# Reading a minibinder interface on a helix-turn-helix protein

The surface this binder covers runs from the target's N-terminal helix, across a patch of aromatic side chains, to loops that mix charged and hydrophobic residues. The target is a helix-turn-helix type 11 domain-containing protein from Staphylococcaceae, and the binder is an 87-residue minibinder that faces it with helices 1 and 3. All structures and outcomes here are model predictions, and none comes from an experiment.

Target sequence: MNRSHRLLSIYTRLLKRKELDKLELSTEFKVSERTIIRDIQEIRNYFYDNDEWIEKKEIYYDYVNCKYSIKNGREINF

Starting binder: DKKLSEKEVKELLTQIKLSQILLNDFVNENSSSSSVSSSAKKELRKFLDFYNSLIDKYSKKSASGKVSKKDIKAAGKFLMKLASLID

Computed backbone of the complex, before any changes:
């Protein structure tokens, strides 16, 4: 799984309102936790750079549970 | 079933636009890779076209309150299908 595949996978899970454990992602994708931190930062950069009409969105990091999530907004689900 | 507020519509459009950017990056990075079939690339292009049409529909003026339950369902089906194609 290359970088772009990994980013798309992480993002689609966040979009489905999943809470993503950093260590579990690191294990699943066979990359360091540092790489997961960079991936999350890259996705954050897309939010920041993308469009001024977009409400400020943050990928929330829960330091107690070590989980990433997107807060606020409606899950695109069904 | 519920109508979305203007804030929720903007949130939805942001998520769709980011999906389009990440999907385009995925397709570009893997365009010369034999691991991504031409059939899969074609399906991913259809997803991009759908996302672009949805963004166009709802980023025009006065998007709030116009997002239909049908469009939410369609976007969700595409997201789930995209997830299964990349996993």
């Amino acid at each position: 799984m290359n970088r772009s595949h990994r980013l798309l996978s992480i993002y689609t899970r966040l979009l489905k309102r999943k809470e993503l454990d950093k260590l579990e992602l690191s294990t699943e994708f066979k990359v360091s936790e540092r790489t997961i931190i960079r991936d999350i930062q890259e996705i954050r950069n897309y939010f920041y750079d993308n469009d001024e009409w977009i409400e400020k969105k943050e990928i929330y990091y829960d330091y107690v549970n070590c989980k990433y999530s997107i807060k606020n907004g409606r899950e695109i689900n069904f | 079933d519920k109508k979305l507020s203007e804030k929720e519509v903007k949130e939805l459009l942001t998520q769709i636009k980011l999906s389009q950017i990440l999907l385009n990056d995925f397709v570009n990075e893997n365009s010369s890779s034999s691991s991504v079939s031409s059939s899969a690339k074609k399906e991913l292009r259809k997803f991009l076209d759908f996302y672009n049409s949805l963004i166009d529909k709802y980023s025009k003026k006065s998007a709030s309150g116009k997002v239909s339950k049908k469009d939410i369902k369609a976007a969700g089906k595409f997201l789930m299908k995209l997830a299964s194609l990349i996993d």

Each round mutates the parent sequence, meaning the best design so far, and is compared with it. Mutations are always in the binder, and target residues are identified as such.

## Helix 1 and the aromatic patch

Round 1 makes K17->L in helix 1, and predicted binding is far weaker. K17 forms a salt bridge with target D51, which leucine cannot do, and the variant has no reliable placement on the target. Losing the charge pair is a plausible cause, though a greasy side chain at a polar edge may also cost something.

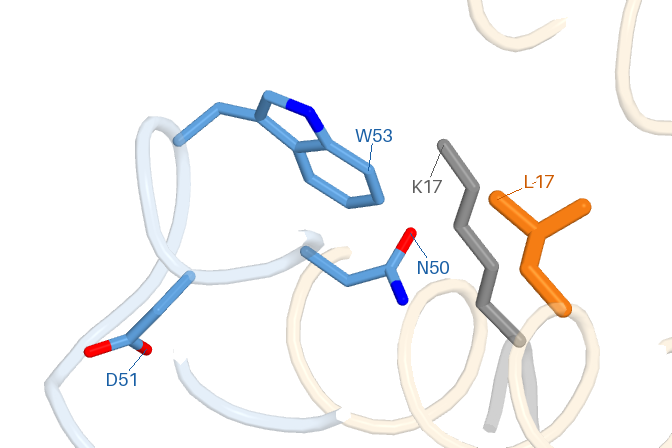
K17->L near target N50, D51 and W53, with the old side chain gray, the new one orange and target residues blue. Each close-up shows one of several predicted models, with close polar atoms joined by dashes; some don't hold up in repeat predictions, and the text doesn't count them.

Round 2 combines L12->E, L18->Y and L22->Q in helix 1 with L79->A in helix 3, and it ranks far worse. In the parent sequence, L12 rests on target I76, L18 and L22 on the aromatic patch around target Y11 and Y46, and L79 on target T12 and L15. These hydrophobic contacts become charged, bulkier, polar and smaller, respectively. No dependable complex emerges, and no single mutation can be blamed.

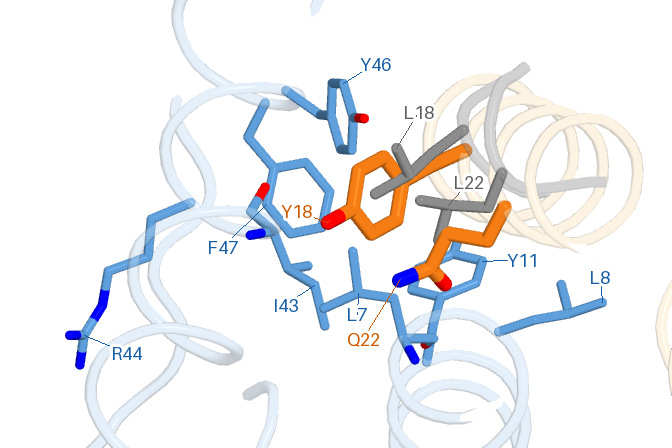
L18->Y and L22->Q with target L7, L8, Y11, Y46 and F47.

In round 3, T14->L, L23->R and F26->Y in helix 1, plus G76->K in helix 3, are predicted to impair binding severely. T14 lies against target I54 and F26 against target S4, H5 and L8. L23 only grazes target L8, as G76 does target I76 and F78. Every replacement is larger, and two bring charge near hydrophobic surface, which may be why the model cannot settle on a pose.

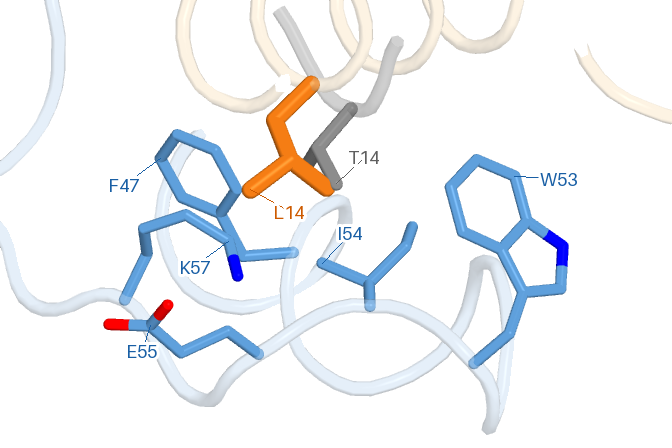
T14->L among target F47, W53, I54, E55 and K57.

Round 4 brings L18->A, L22->Y and D25->A to helix 1 and K73->G to helix 3. This variant is predicted to bind much more weakly, and its placement is uncertain. Alanine shortens the side chain covering target Y11, Y46 and F47, while tyrosine enlarges its neighbour. D25 has only a glancing contact to lose, but glycine removes K73's packing on target F78 and may loosen the helix. These effects cannot be separated.

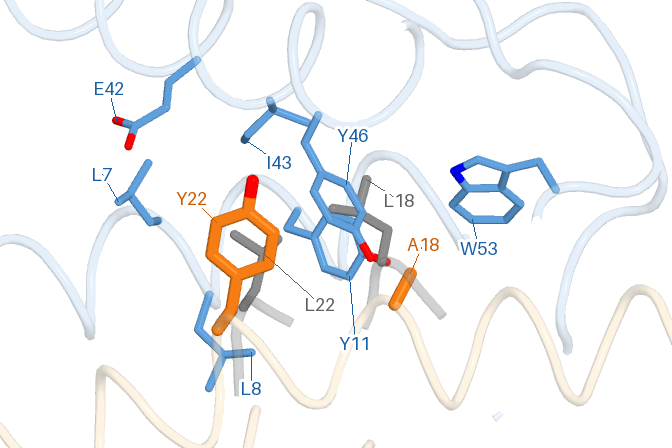
L22->Y and L18->A beside target L7, L8, Y11, I43 and Y46.

Round 5 tests L22->R alone, which is predicted to weaken binding sharply. Leucine sits against the rings of target Y11 and Y46, whereas the arginine variant finds no credible pose. A long, charged side chain is probably hard to bury here.

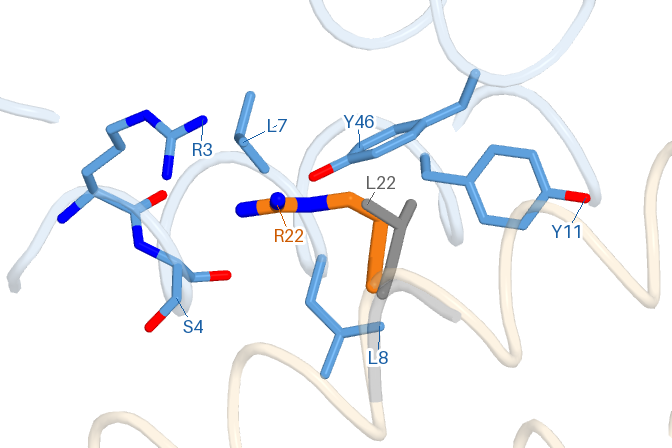
L22->R with target S4, L7, L8, Y11 and Y46.

With L22->Q in round 6, the design ranks far worse and again lacks a trustworthy pose. Glutamine is neutral and close to leucine in size, so charge and bulk cannot be the whole problem. The two tyrosines appear to need a nonpolar partner. This mutation alone could also account for round 2, without clearing the others made there.

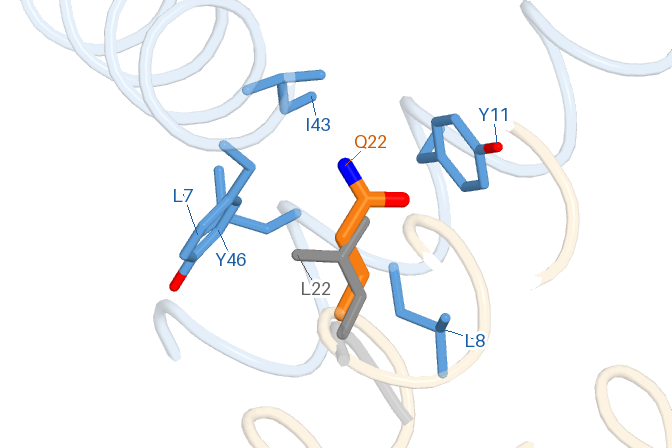
L22->Q facing target L7, L8, Y11, I43 and Y46.

## The edge by the target's N-terminus

Round 7 introduces E29->L late in helix 1, and predicted binding is much weaker. The glutamate hydrogen-bonds to both the side chain and backbone of target S4, near the start of a helix, where negative charge is often favourable. Leucine offers no acceptor for these bonds, a likely reason the complex is no longer well defined.

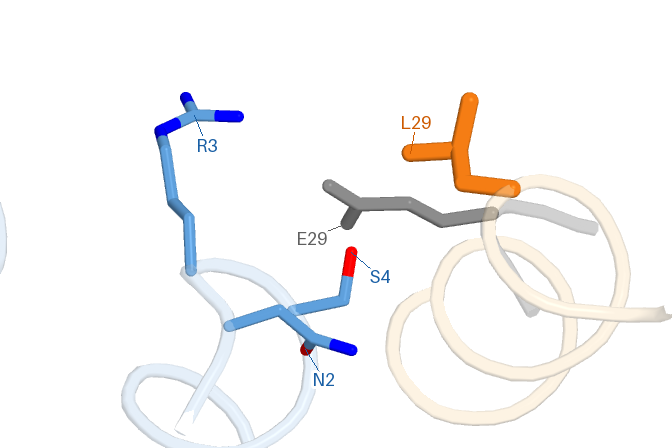
E29->L next to target N2, R3 and S4.

I86->H, at the end of helix 3 in round 8, is predicted to impair binding greatly. I86 packs against target L8 and S9 and makes a backbone hydrogen bond to target H5. With histidine, the binder cannot be placed with confidence. Since histidine keeps the same backbone, the likelier fault is a polar ring where an aliphatic side chain fitted.

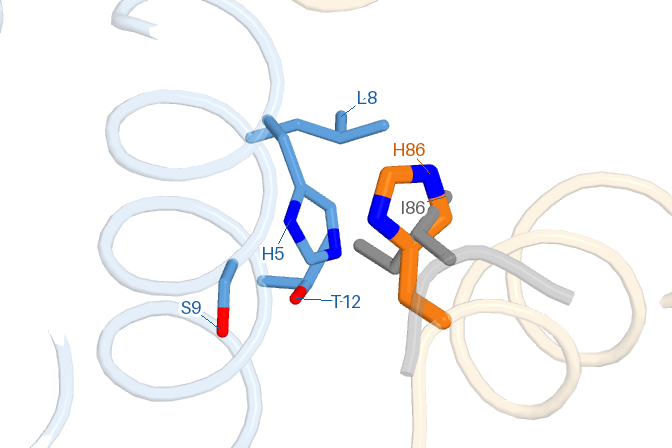
I86->H with target H5, L8, S9 and T12.

## Helix 1 from the target's loops inward

Round 9 makes L13->D in helix 1 and ranks worse. The leucine leans on target W53, and the aspartate variant yields no convincing pose. A short carboxylate is a poor partner for a tryptophan face and a poor helix former, and either could contribute.

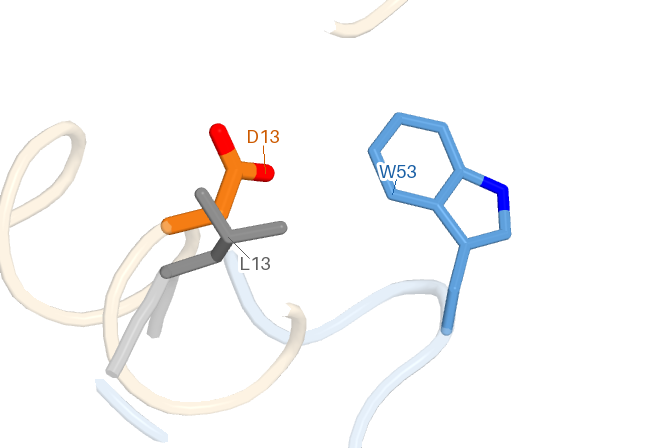
L13->D beside target W53.

In round 10, E11->V in helix 1 is predicted to strengthen binding. E11 has a salt bridge to target K57 and touches target G73, but also lies close to the like charge of target E55. Valine makes no steady contact, so relief of that repulsion may outweigh the lost bridge. Elsewhere, L22 gains packing on target L8, and Q15 loses a backbone hydrogen bond to target Y11. V11 enters the parent sequence.

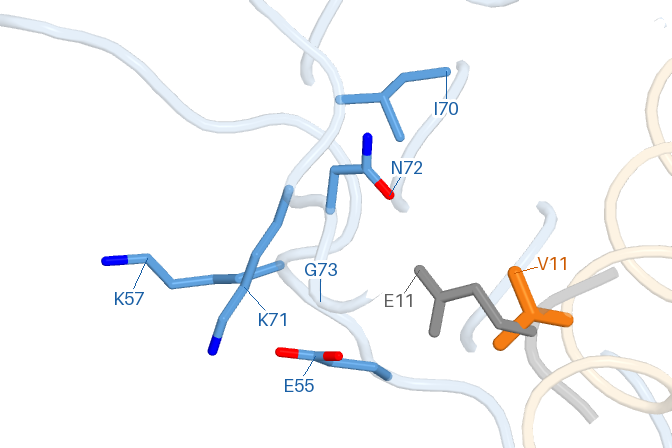
E11->V near target E55, K57, N72 and G73.

Round 11 joins L4->P in the opening loop, Q15->F and K17->R in helix 1, and M80->L in helix 3. Predicted binding is far weaker, with no reliable pose. Phenylalanine cannot keep Q15's hydrogen bond to target E58, and leucine reshapes M80's contact with target K16 and F78. L4 has no steady partner, and K17 by now only brushes target N50, so its earlier salt bridge is not a fixed feature. The cause remains unassigned.

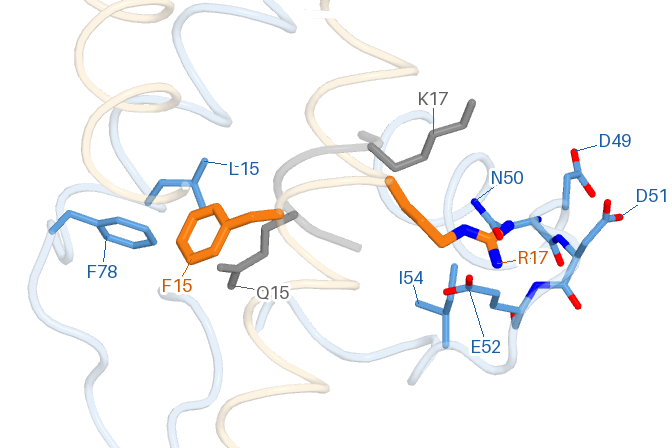
Q15->F and K17->R with target L15, N50, D51, I54 and F78.

The S19->M mutation of round 12, midway along helix 1, is predicted to improve binding. Serine scarcely reaches target L8, Y11 and L15, while methionine packs on target Y11 and T12, apparently filling spare room. Q15 regains its backbone bond, L79 gains contact with target T12, and D87 bonds to target S9. Against this, E8's salt bridge to target R74 and D25's hydrogen bond to target Y46 are lost. M19 is carried forward.

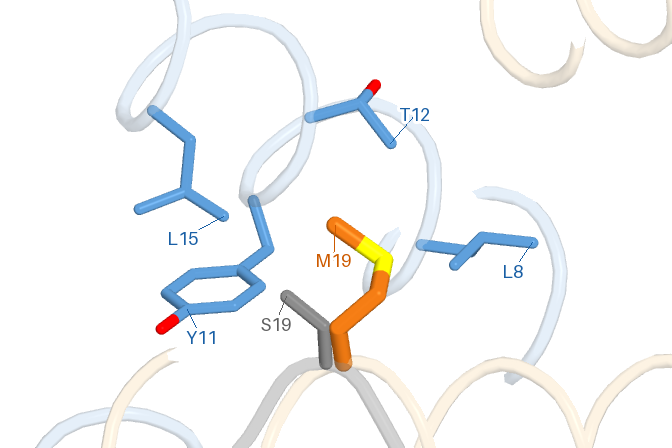
S19->M against target L8, Y11, T12 and L15.

Round 13 places L4->E in the opening loop, and the variant is predicted to bind more weakly. Neither residue holds a steady target contact, so direct contacts do not explain this. The effect may be indirect, through helix 3: I72 comes off target F78 and L79 off target T12 and L15, although M80 picks up target L15 and F78.

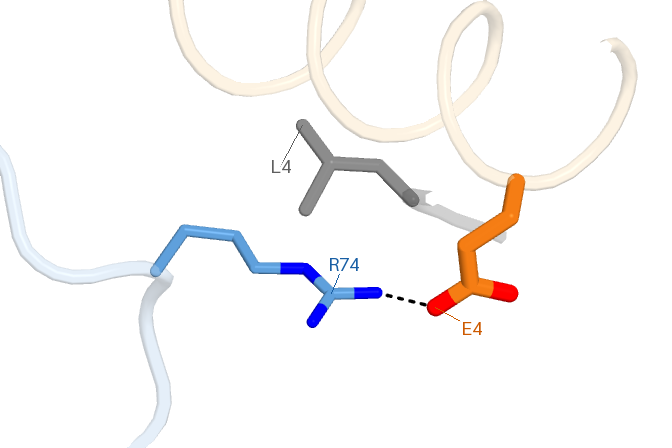
L4->E with target R74.

Round 14 makes L12->Y, L23->Y and F26->L in helix 1 and L82->Y in helix 3, and predicted binding drops steeply. L12 rests on target I76, while L23, F26 and L82 all meet target L8. The new tyrosines may crowd these sites as position 26 loses its ring. The pose is too uncertain to show which matters, but staying largely hydrophobic does not seem sufficient.

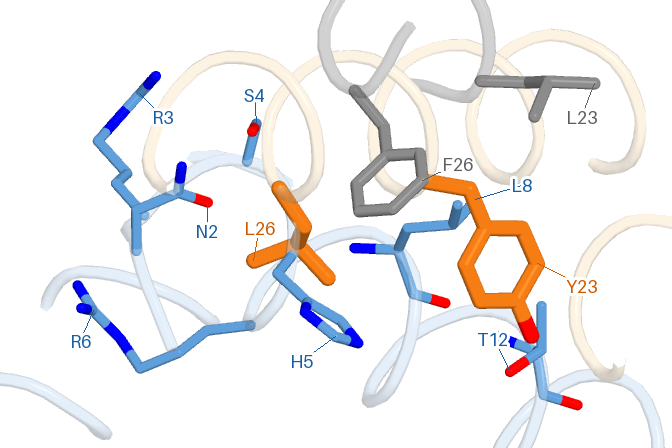
F26->L and L23->Y around target S4, H5, L8 and T12.

## Helix 3 and the neighbouring face of helix 1

Round 15 pairs L18->I in helix 1 with A75->V, M80->D and I86->L in helix 3, and is predicted to bind more tightly. I18 keeps the aromatic contacts and adds target N50. V75 reaches target F78, where alanine had no steady contact. D80 turns packing on target K16 into a salt bridge. L86 retains isoleucine's contacts and adds packing on target H5, consistent with the aliphatic preference inferred in round 8.

Elsewhere, D25 recovers its bond to target Y46 and L79 gains target F78, while L82 leaves target T12 and D87 loses its links to target S9 and R13. Credit belongs to the set, and all four mutations join the parent sequence.

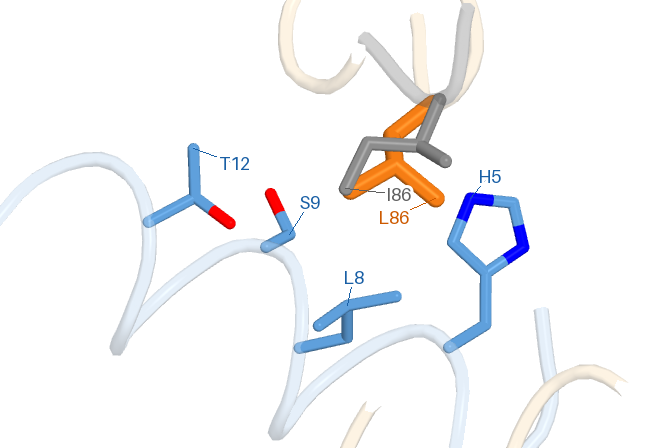
I86->L with target H5, L8, S9 and T12.

Round 16 tries V11->S in helix 1, and predicted binding is essentially unchanged. In this parent sequence, valine packs on target W53 and N72, whereas serine only skims target E58 and N72. That packing therefore seems dispensable, supporting the idea that round 10 helped by removing glutamate. V11 stays.

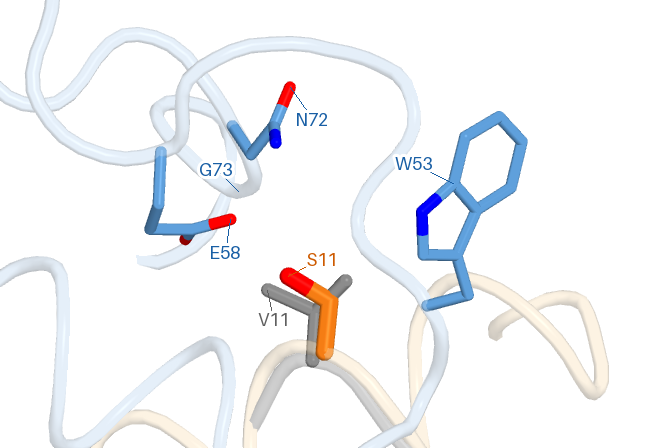
V11->S near target W53, E58, N72 and G73.

L79->M, in helix 3 in round 17, ranks about level with the parent sequence and is not kept. Methionine preserves leucine's packing on target L15, K16 and F78 but lets go of target T12, a modest difference for a similarly hydrophobic residue.

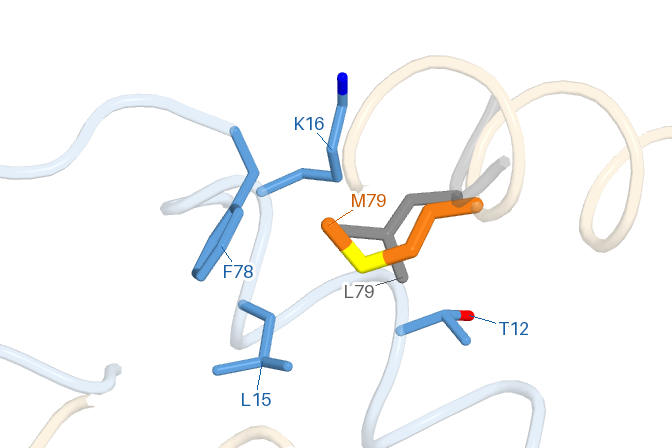
L79->M facing target T12, L15, K16 and F78.

Round 18 makes L79->D, which is predicted to bind about as well as the parent sequence. Aspartate gives up the packing and forms a salt bridge with target R74. L82 regains target T12, and E8 is no longer near the like charge of target E75. These gains may offset the loss, so a well-packed residue need not be essential. L79 is retained.

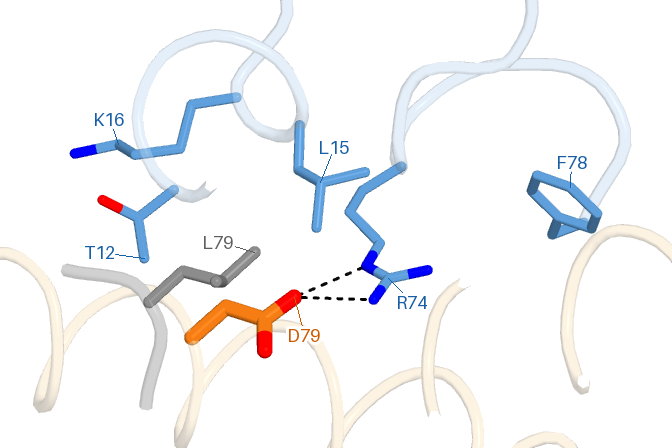
L79->D with target T12, L15, K16, R74 and F78.

In round 19, K10->R and T14->D in helix 1, with I72->V and G76->E in helix 3, are predicted to weaken binding. R10 gains packing on target I54, V72 keeps target I76 and F78, and E76 remains marginal. D14 holds target W53 but loses threonine's contacts with target F47 and N50. Q15 also leaves target F47 and L4 leaves target I76, though V11 and L22 gain packing. Charge beside the aromatic patch is a reasonable suspect, but is not tested alone.

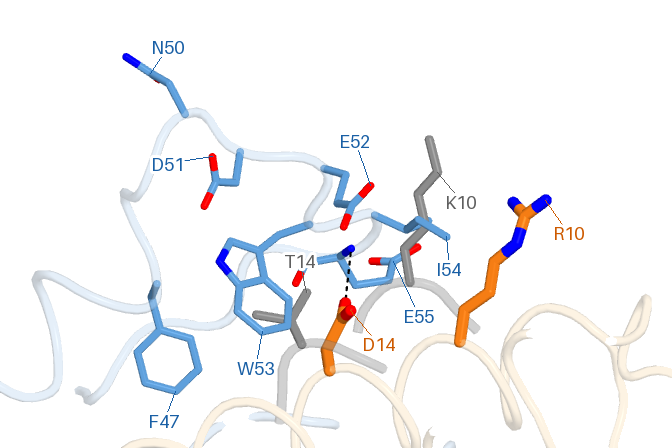
T14->D and K10->R among target F47, N50, E52, W53 and I54.

## The whole interface

The best design is the one from round 15, carrying E11->V, L18->I, S19->M, A75->V, M80->D and I86->L. It ranks far better than the start, and its interface is predicted with confidence.

Final binder: DKKLSEKEVKVLLTQIKIMQILLNDFVNENSSSSSVSSSAKKELRKFLDFYNSLIDKYSKKSASGKVSKKDIKAVGKFLDKLASLLD

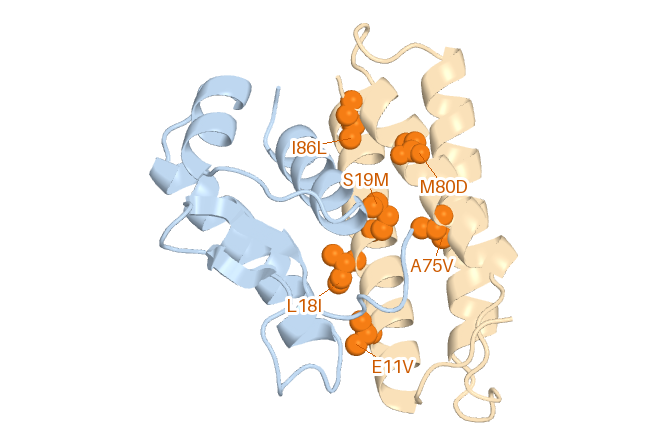
The final complex, with the target pale blue, the binder pale orange and side chains that differ from the start shown as orange spheres.

The predictions favor a hydrophobic centre on helix 1, with I18, M19 and L22 covering target Y11 and its neighbours T12, Y46 and F47. The single mutations support leucine at 22 and a longer nonpolar side chain at 19. They also favor an aliphatic residue at 86, which joins L23, F26 and L82 around target L8. L12, I72 and V75 cover target F78, although their individual contributions are untested.

At the edges, the predictions favor keeping E29 as a hydrogen-bond acceptor for target S4, along with K17, L13 and L4. Q15 bonded to target E58 and D80 paired with target K16 belong to the best design, but neither is tested alone. Position 11 accepts valine or serine, and position 79 accepts leucine, methionine or aspartate.

The changes to avoid, on these predictions, are polar or charged side chains at 22, histidine at 86, leucine at 17 or 29, and acidic residues at 4, 11 or 13. Combinations that put bulkier residues into already packed sites also rank poorly.